Designing a minibinder for a HybE family chaperone

The target is the [NiFe] hydrogenase assembly HybE family chaperone from Rhodocyclus tenuis.

Target sequence: MPAIGNSPSASPAIAPAAPAVSGALHLHRDNPSTLLEAVFGDVGRQRMAGLPFLNPRLRVEAVDFADWQGHWLGVLITPWAMNLLLLPASEQGWPRLTQGAIRRVAFAAGNYDFVASVDARLGELHTCSLFSPVLEFADQDSARQTARAARIALTTLDDLAAVDTHAAGEISAPLSRRDFLRRAWR

Starting binder: QDFFEAFEEFFTGEEDLSEEEFEEFFEEFMEELKEHFEKRSPDPSDNEFVLNMLKQSFRHMFRAFAQ

Modelled complex:
């Protein structure tokens, strides 16, 4: 009695399925703002506390997360950084990346490099730093105004460097010319 | 090693750094950060998420300050 000879259609499961892709894709059907604030609030309390580059005047806040090309785009304020975040709302048009991989994303304001990260609660997300550190922000309202301006400018202007510096004061100039200012004022 | 002192010395130093010297500093900075995280939470997977998110952002920031 012959054993069944085709243990199968040699399934794609024999080939290493996209071994460079981490985890299952967690899709965000609803605005991820509350979840982001919870996850990064925990990061702040559990990991970042006591570090000298924290701005104690800031708290974790997700700003203006909204649809952009079928996915969630917004700004996350933390005491240690202000980041653009992209989170998937569907599988359509979402390039799966492994942890640490970089992709260039094209906005009306220009092209920006995003880094992939994977979290157990958030799933895969792609991030781009706007400010790191954020020590120059005087208070949460100033940081929020800058985050809102950046979110708007990213999708409506040719140059994110045109973000209104008033809410961030010295930060817009330092963002694009930070090392120039440090060298000039030695 | 005092994490704050290493961080402050980088920002107040005026010496130009070679690419190799910068990479050595950055790796030391990231190792100090990793040790800080490990003291607070030993779960490596959670630490890796946070460290990965910070690494590219801080590398870019430190290069901008070093140049």
């Amino acid at each position: 009695m012959p054993a069944i000879g085709n243990s199968p259609s040699a399934s794609p499961a024999i080939a290493p399925a996209a071994p460079a892709v981490s985890g299952a894709l967690h899709l965000h059907r609803d605005n991820p703002s509350t979840l982001l604030e919870a996850v990064f609030g925990d990061v702040g309390r559990q990991r970042m506390a006591g570090l000298p580059f924290l701005n104690p005047r800031l708290r974790v806040e997700a700003v203006d997360f909204a649809d952009w090309q079928g996915h969630w785009l917004g700004v996350l304020i933390t005491p240690w950084a202000m980041n653009l975040l992209l989170l998937p709302a569907s599988e359509q048009g979402w390039p799966r990346l492994t942890q640490g991989a970089i992709r260039r994303v094209a906005f009306a304001a220009g092209n920006y490099d995003f880094v992939a990260s994977v979290d157990a609660r958030l799933g895969e997300l792609h991030t781009c730093s706007l400010f790191s550190p954020v020590l120059e922000f005087a208070d949460q309202d100033s940081a929020r105004q800058t985050a809102r301006a950046a979110r708007i400018a990213l999708t409506t202007l040719d140059d994110l460097a045109a973000v209104d510096t008033h809410a961030a004061g010295e930060i817009s100039a330092p963002l694009s010319r930070r090392d120039f200012l440090r060298r000039a004022w030695r | 090693q005092d994490f704050f002192e290493a961080f402050e010395e980088f920002f107040t130093g005026e010496e130009d750094l070679s690419e190799e010297e910068f990479e050595e500093f950055f790796e030391e900075f990231m190792e100090e950060l990793k040790e800080h995280f490990e003291k607070r939470s030993p779960d490596p997977s959670d630490n890796e998420f946070v460290l990965n998110m910070l690494k590219q952002s801080f590398r870019h920031m430190f290069r901008a300050f070093a140049q």

Every structure and binding outcome described here is a computational prediction, not a measurement.

Round 1. Problem: In binder helix 2, Phe37 touches target Arg47 and Met48, while Arg40 touches Arg47 and hydrogen-bonds to the target's Ala49 backbone. Does F37I/R40M impair binding? Solution: Yes, predicted binding is impaired, and the starting design remains the parent. Ile37 misses Met48, and Met40 keeps only packing contacts. Either replacement could be responsible.

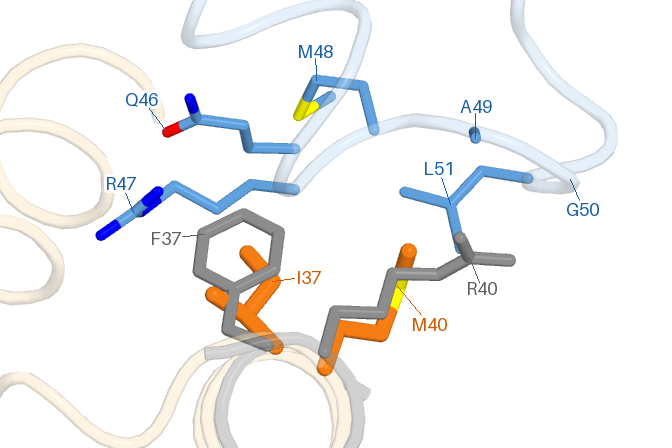
F37I/R40M near target Arg47, Met48 and Ala49, with old side chains gray, new ones orange and target residues blue. In every panel, a dashed line is a polar contact in that particular model; the description keeps to bonds found in a majority of the models.

Round 2. Problem: Asp46, in binder helix 3, forms a salt bridge with target Arg47. Does the D46E variant hold onto the target as well? Solution: Yes, and even better in the prediction, so it becomes the parent. Glu46 keeps that bridge and reaches target Arg121 too. Its extra length probably helps it pair with positive charges, despite the target's acidic Asp119 nearby.

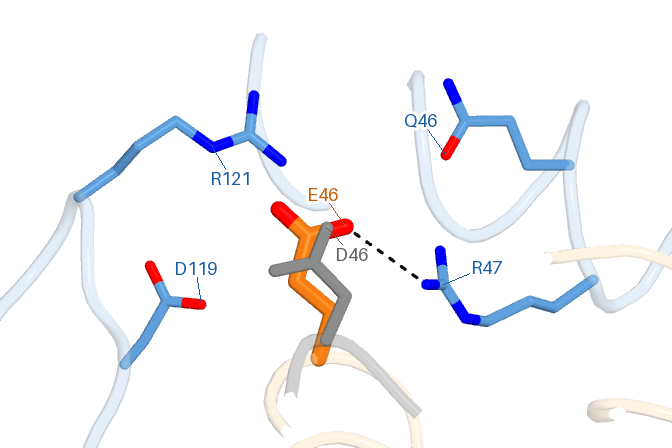
D46E with target Arg47, Asp119 and Arg121.

Round 3. Problem: In binder helix 3, Met53 rests on target Phe40 and Thr127, and Ala64 grazes target Ala173. Would M53I/A64K outcompete the parent? Solution: Yes, it is predicted to, and both replacements are kept. Ile53 adds target Ser117 to the old contacts, while Lys64 only brushes target Pro133. The branched isoleucine may fit more snugly, but neither replacement is tested alone.

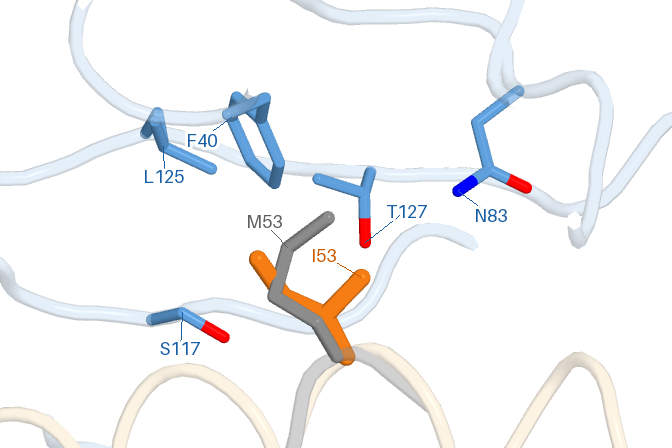
M53I with target Phe40, Ser117 and Thr127.

Round 4. Problem: Phe7, in binder helix 1, meets target Phe53 and Trp185, and His60, in helix 3, touches target Ile4. Does binding survive F7W/H60N intact? Solution: Yes, predicted binding is about the same, and the parent stays. Trp7 also reaches target Phe180, while Asn60 skims target Ser129. The larger ring seems tolerated among these aromatics, though opposing effects could cancel.

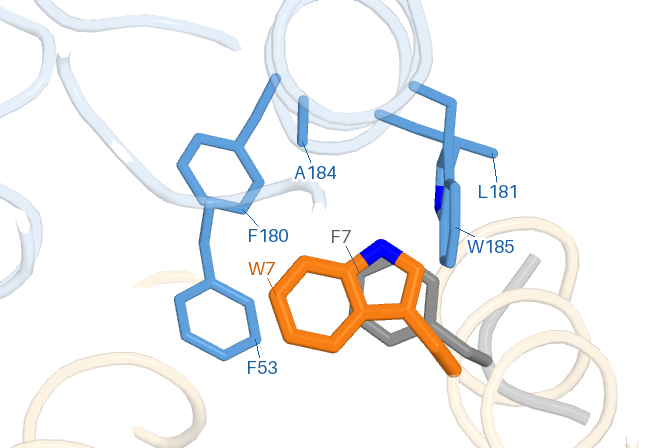
F7W with target Phe53, Phe180 and Trp185.

Round 5. Problem: Leu33, in binder helix 2, lies against target Leu51. How would L33K change the interaction? Solution: It would greatly weaken the modelled interaction, so it is dropped. Lys33 still touches Leu51, but other binder residues lose contacts with target Arg47, Met48 and Leu125. A charge beside this hydrophobic patch probably unsettles the surrounding packing.

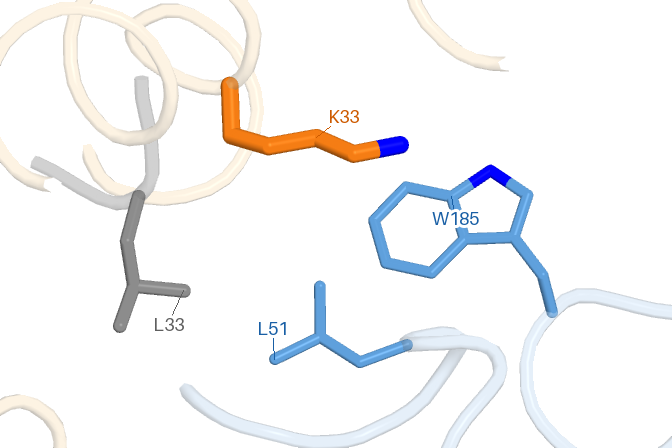
L33K near target Leu51 and Trp185, with the old binder laid onto the new pose.

Round 6. Problem: Ser57, in binder helix 3, hydrogen-bonds to target Asn83 and Ser129, and through its backbone to Ser132. Does S57N impair binding? Solution: No, it improves predicted binding and gives the new parent. Asn57 keeps those bonds and touches target Ala81, while binder His60 engages target Ser129 and Phe131. The amide likely fills more space while still satisfying its polar neighbours.

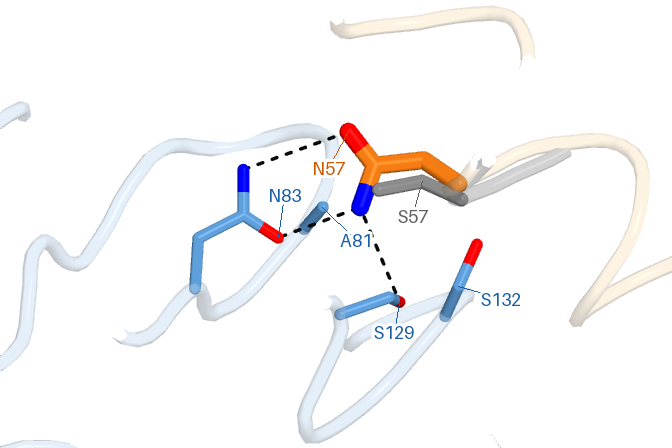
S57N with target Ala81, Asn83, Ser129 and Ser132.

Round 7. Problem: In binder helix 3, Phe49 covers target Phe40, Ser117, Val118, Asp119 and Leu125, and Leu54 contacts target Met48 and Trp80. Does F49M/L54N hold on as well as the parent? Solution: No, its predicted grip is far weaker, and it is discarded. Met49 retains only Asp119, and Asn54 trades its packing for a hydrogen bond to Trp80. That bond probably cannot repay the lost hydrophobic contact.

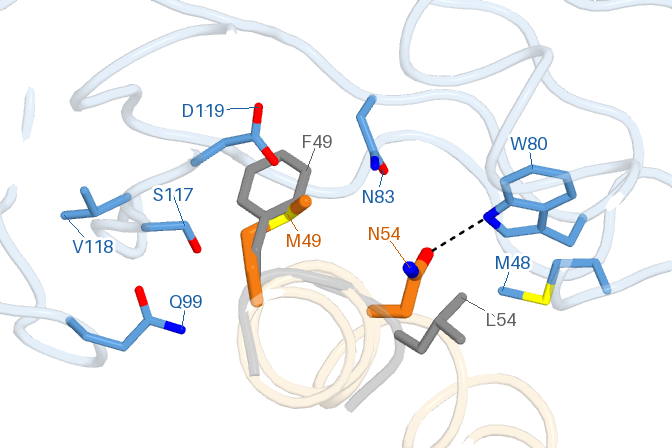
F49M/L54N with target Met48, Trp80 and Asp119.

Round 8. Problem: Binder Arg40 hydrogen-bonds to the backbone of target Arg47 and Ala49, and binder Phe49 sits on the patch around target Phe40. Would R40K/F49M outcompete the parent? Solution: No, it is expected to lose, so the parent stands. Lys40 makes only glancing contact, and Met49 misses target Ser117 and Leu125. This pairing cannot show which loss matters.

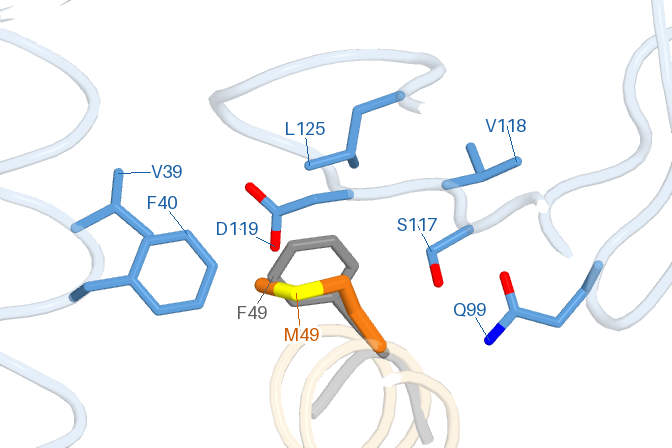
F49M with target Phe40, Ser117 and Leu125.

Round 9. Problem: Gln56, in binder helix 3, hydrogen-bonds to the backbone of target Asp113 and Ser129 and touches Val115 and Cys128. Does binding survive Q56H intact? Solution: No, it weakens in the prediction, and Gln56 stays. His56 still touches Val115 and Cys128 but loses the hydrogen bonds. Its rigid ring probably cannot reach the backbone as the flexible amide does.

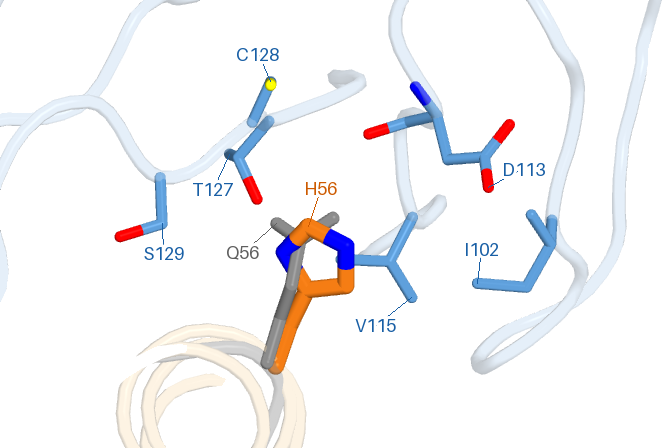
Q56H with target Asp113, Val115, Cys128 and Ser129.

Round 10. Problem: Binder Phe37 leans on target Arg47 and Met48, and Phe58, in helix 3, on target Phe53. How would F37I/F58R change the interaction? Solution: It is predicted to weaken it sharply and is rejected. Ile37 again misses Met48, Arg58 finds no lasting partner, and the binder shifts on the target. Removing both rings may undermine the hydrophobic seat, though their shares are unknown.

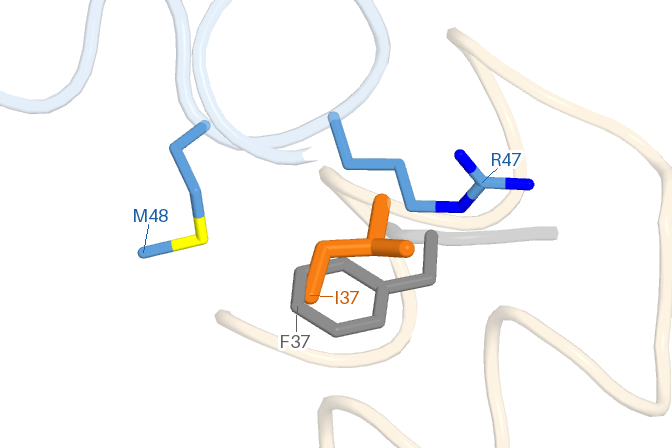
F37I with target Arg47 and Met48.

Round 11. Problem: Binder Asn57 touches target Ala81 and hydrogen-bonds to Asn83, Ser129 and Ser132. Does N57K impair binding? Solution: Yes, modelled binding suffers, and the parent is retained. Lys57 keeps only the Ala81 contact. Lysine is probably too long to place its polar tip among these partners.

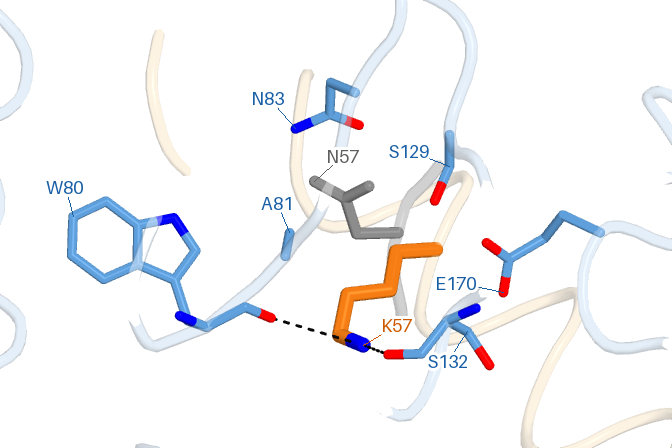
N57K with target Ala81, Asn83, Ser129 and Ser132.

Round 12. Problem: Binder Phe49 spans target Phe40, Leu125 and the strand from Ser117 to Asp119. With F49M alone, does the binder hold on as well? Solution: No, it is predicted to hold less well, so Phe49 stays. Met49 lets go of Ser117 and Leu125, suggesting that this patch needs a broad ring. This replacement may therefore explain some of the decline in rounds 7 and 8.

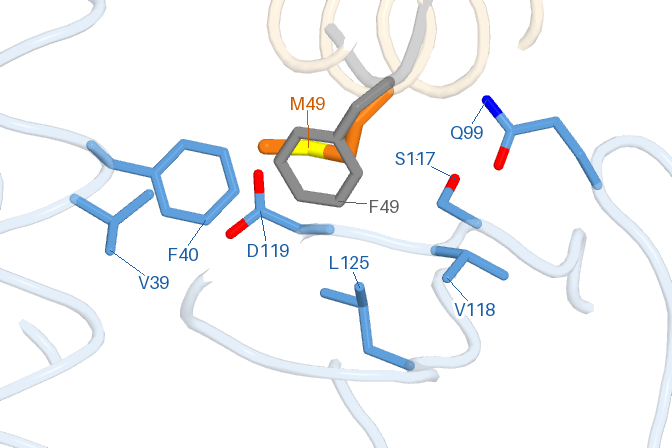
F49M with target Phe40, Ser117, Val118, Asp119 and Leu125.

Round 13. Problem: Glu15, in a binder loop, hydrogen-bonds through its backbone to target Arg177. Would E15D outcompete the parent? Solution: Plausibly not; their predicted binding is evenly matched, and the parent continues. Asp15 has no persistent target contact, so the lost bond seems to contribute little.

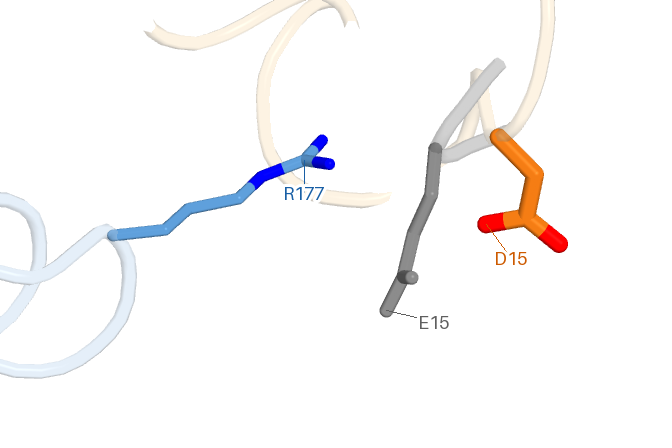
E15D with target Arg177.

Round 14. Problem: Binder Asn57 sits in a hydrogen-bond network with target Asn83, Ser129 and Ser132. Does binding survive N57Y intact? Solution: No, computed binding weakens, and Asn57 is kept. Tyr57 presses on target Ala81 and Ser129 without those bonds, and binder helix 1 loses contacts with target Leu51 and Pro52. The ring is likely too bulky for this polar site.

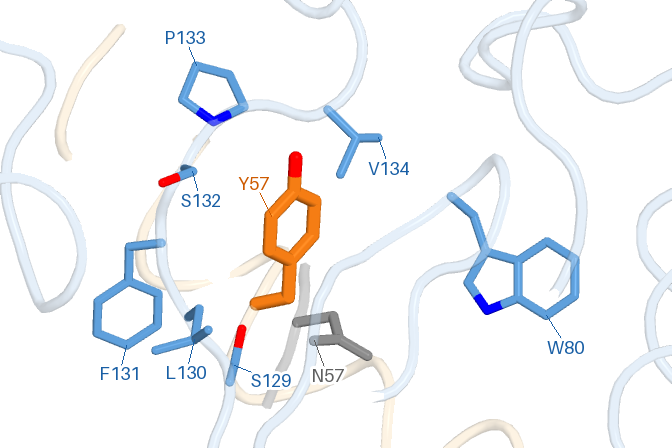
N57Y with target Trp80, Ser129 and Ser132.

Round 15. Problem: Phe11, in binder helix 1, nestles against target Arg177, Phe180 and Leu181, and binder Phe58 meets target Phe53. How would F11V/F58G change the interaction? Solution: It would weaken the predicted interaction and is set aside. Val11 has no stable target contact, and Gly58 merely brushes target Ser132. Lost aromatic packing is a likely cause, and glycine may also loosen the helix, but the effects cannot be separated.

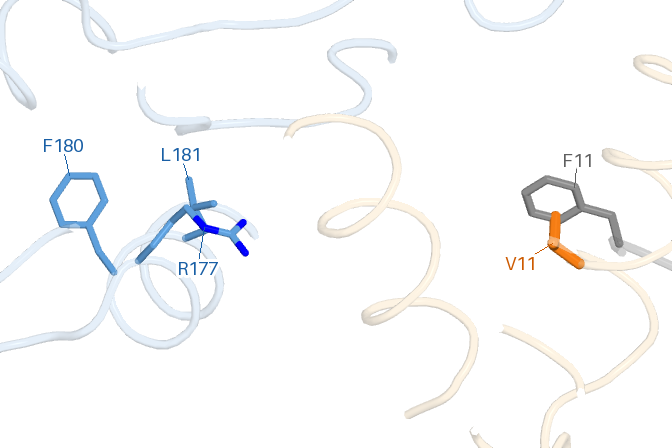
F11V with target Arg177, Phe180 and Leu181.

Round 16. Problem: Binder Arg40 bonds to the backbone of target Arg47 and Ala49, while binder His60 hydrogen-bonds to target Ser129 and touches Phe131 and Ser132. Does R40I/H60V impair binding? Solution: No; predicted binding is left about intact, and the parent stays. Ile40 and Val60 scarcely reach the target. The lost contacts do not explain the tie, which suggests that neither original side chain is essential.

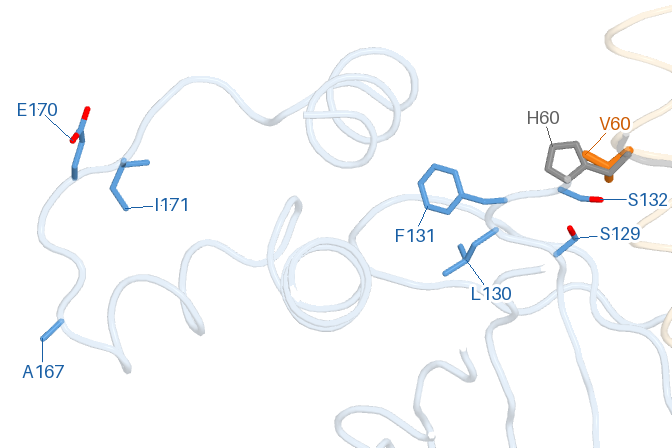
H60V with target Ser129, Phe131 and Ser132.

The best design is the parent from round 6, carrying D46E/M53I/S57N/A64K. It is predicted to bind far better than the start, with a confidently modelled interface.

Final binder: QDFFEAFEEFFTGEEDLSEEEFEEFFEEFMEELKEHFEKRSPDPSENEFVLNILKQNFRHMFRKFAQ

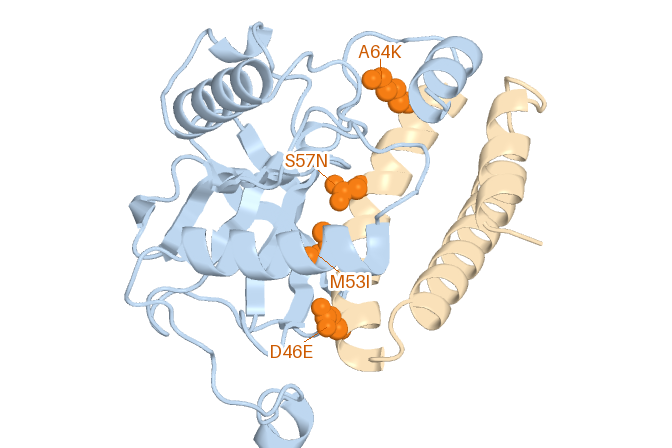
The final complex, with the target pale blue, the binder pale orange and side chains that differ from the start as orange spheres.

What does this target want? The predictions favor a binder whose helix 3 combines hydrophobic packing with well-placed polar groups. They favor phenylalanine at binder position 49 over target Phe40 and Leu125, glutamate at 46 by target Arg47, glutamine at 56 for the target backbone, and a compact asparagine at 57 by target Asn83 and Ser129. Leucine is preferred to lysine at binder position 33.

Paired replacements give less certain support for binder Ile53 and Leu54, and for phenylalanines at 11, 37 and 58, which face the target's Phe180, Met48 and Phe53, respectively. Binder positions 15, 40 and 60 appear more forgiving, and 7 accepts another aromatic. The predictions argue against putting charged or polar groups on the hydrophobic patches, shrinking the aromatic anchors, or placing long or bulky side chains at binder position 57.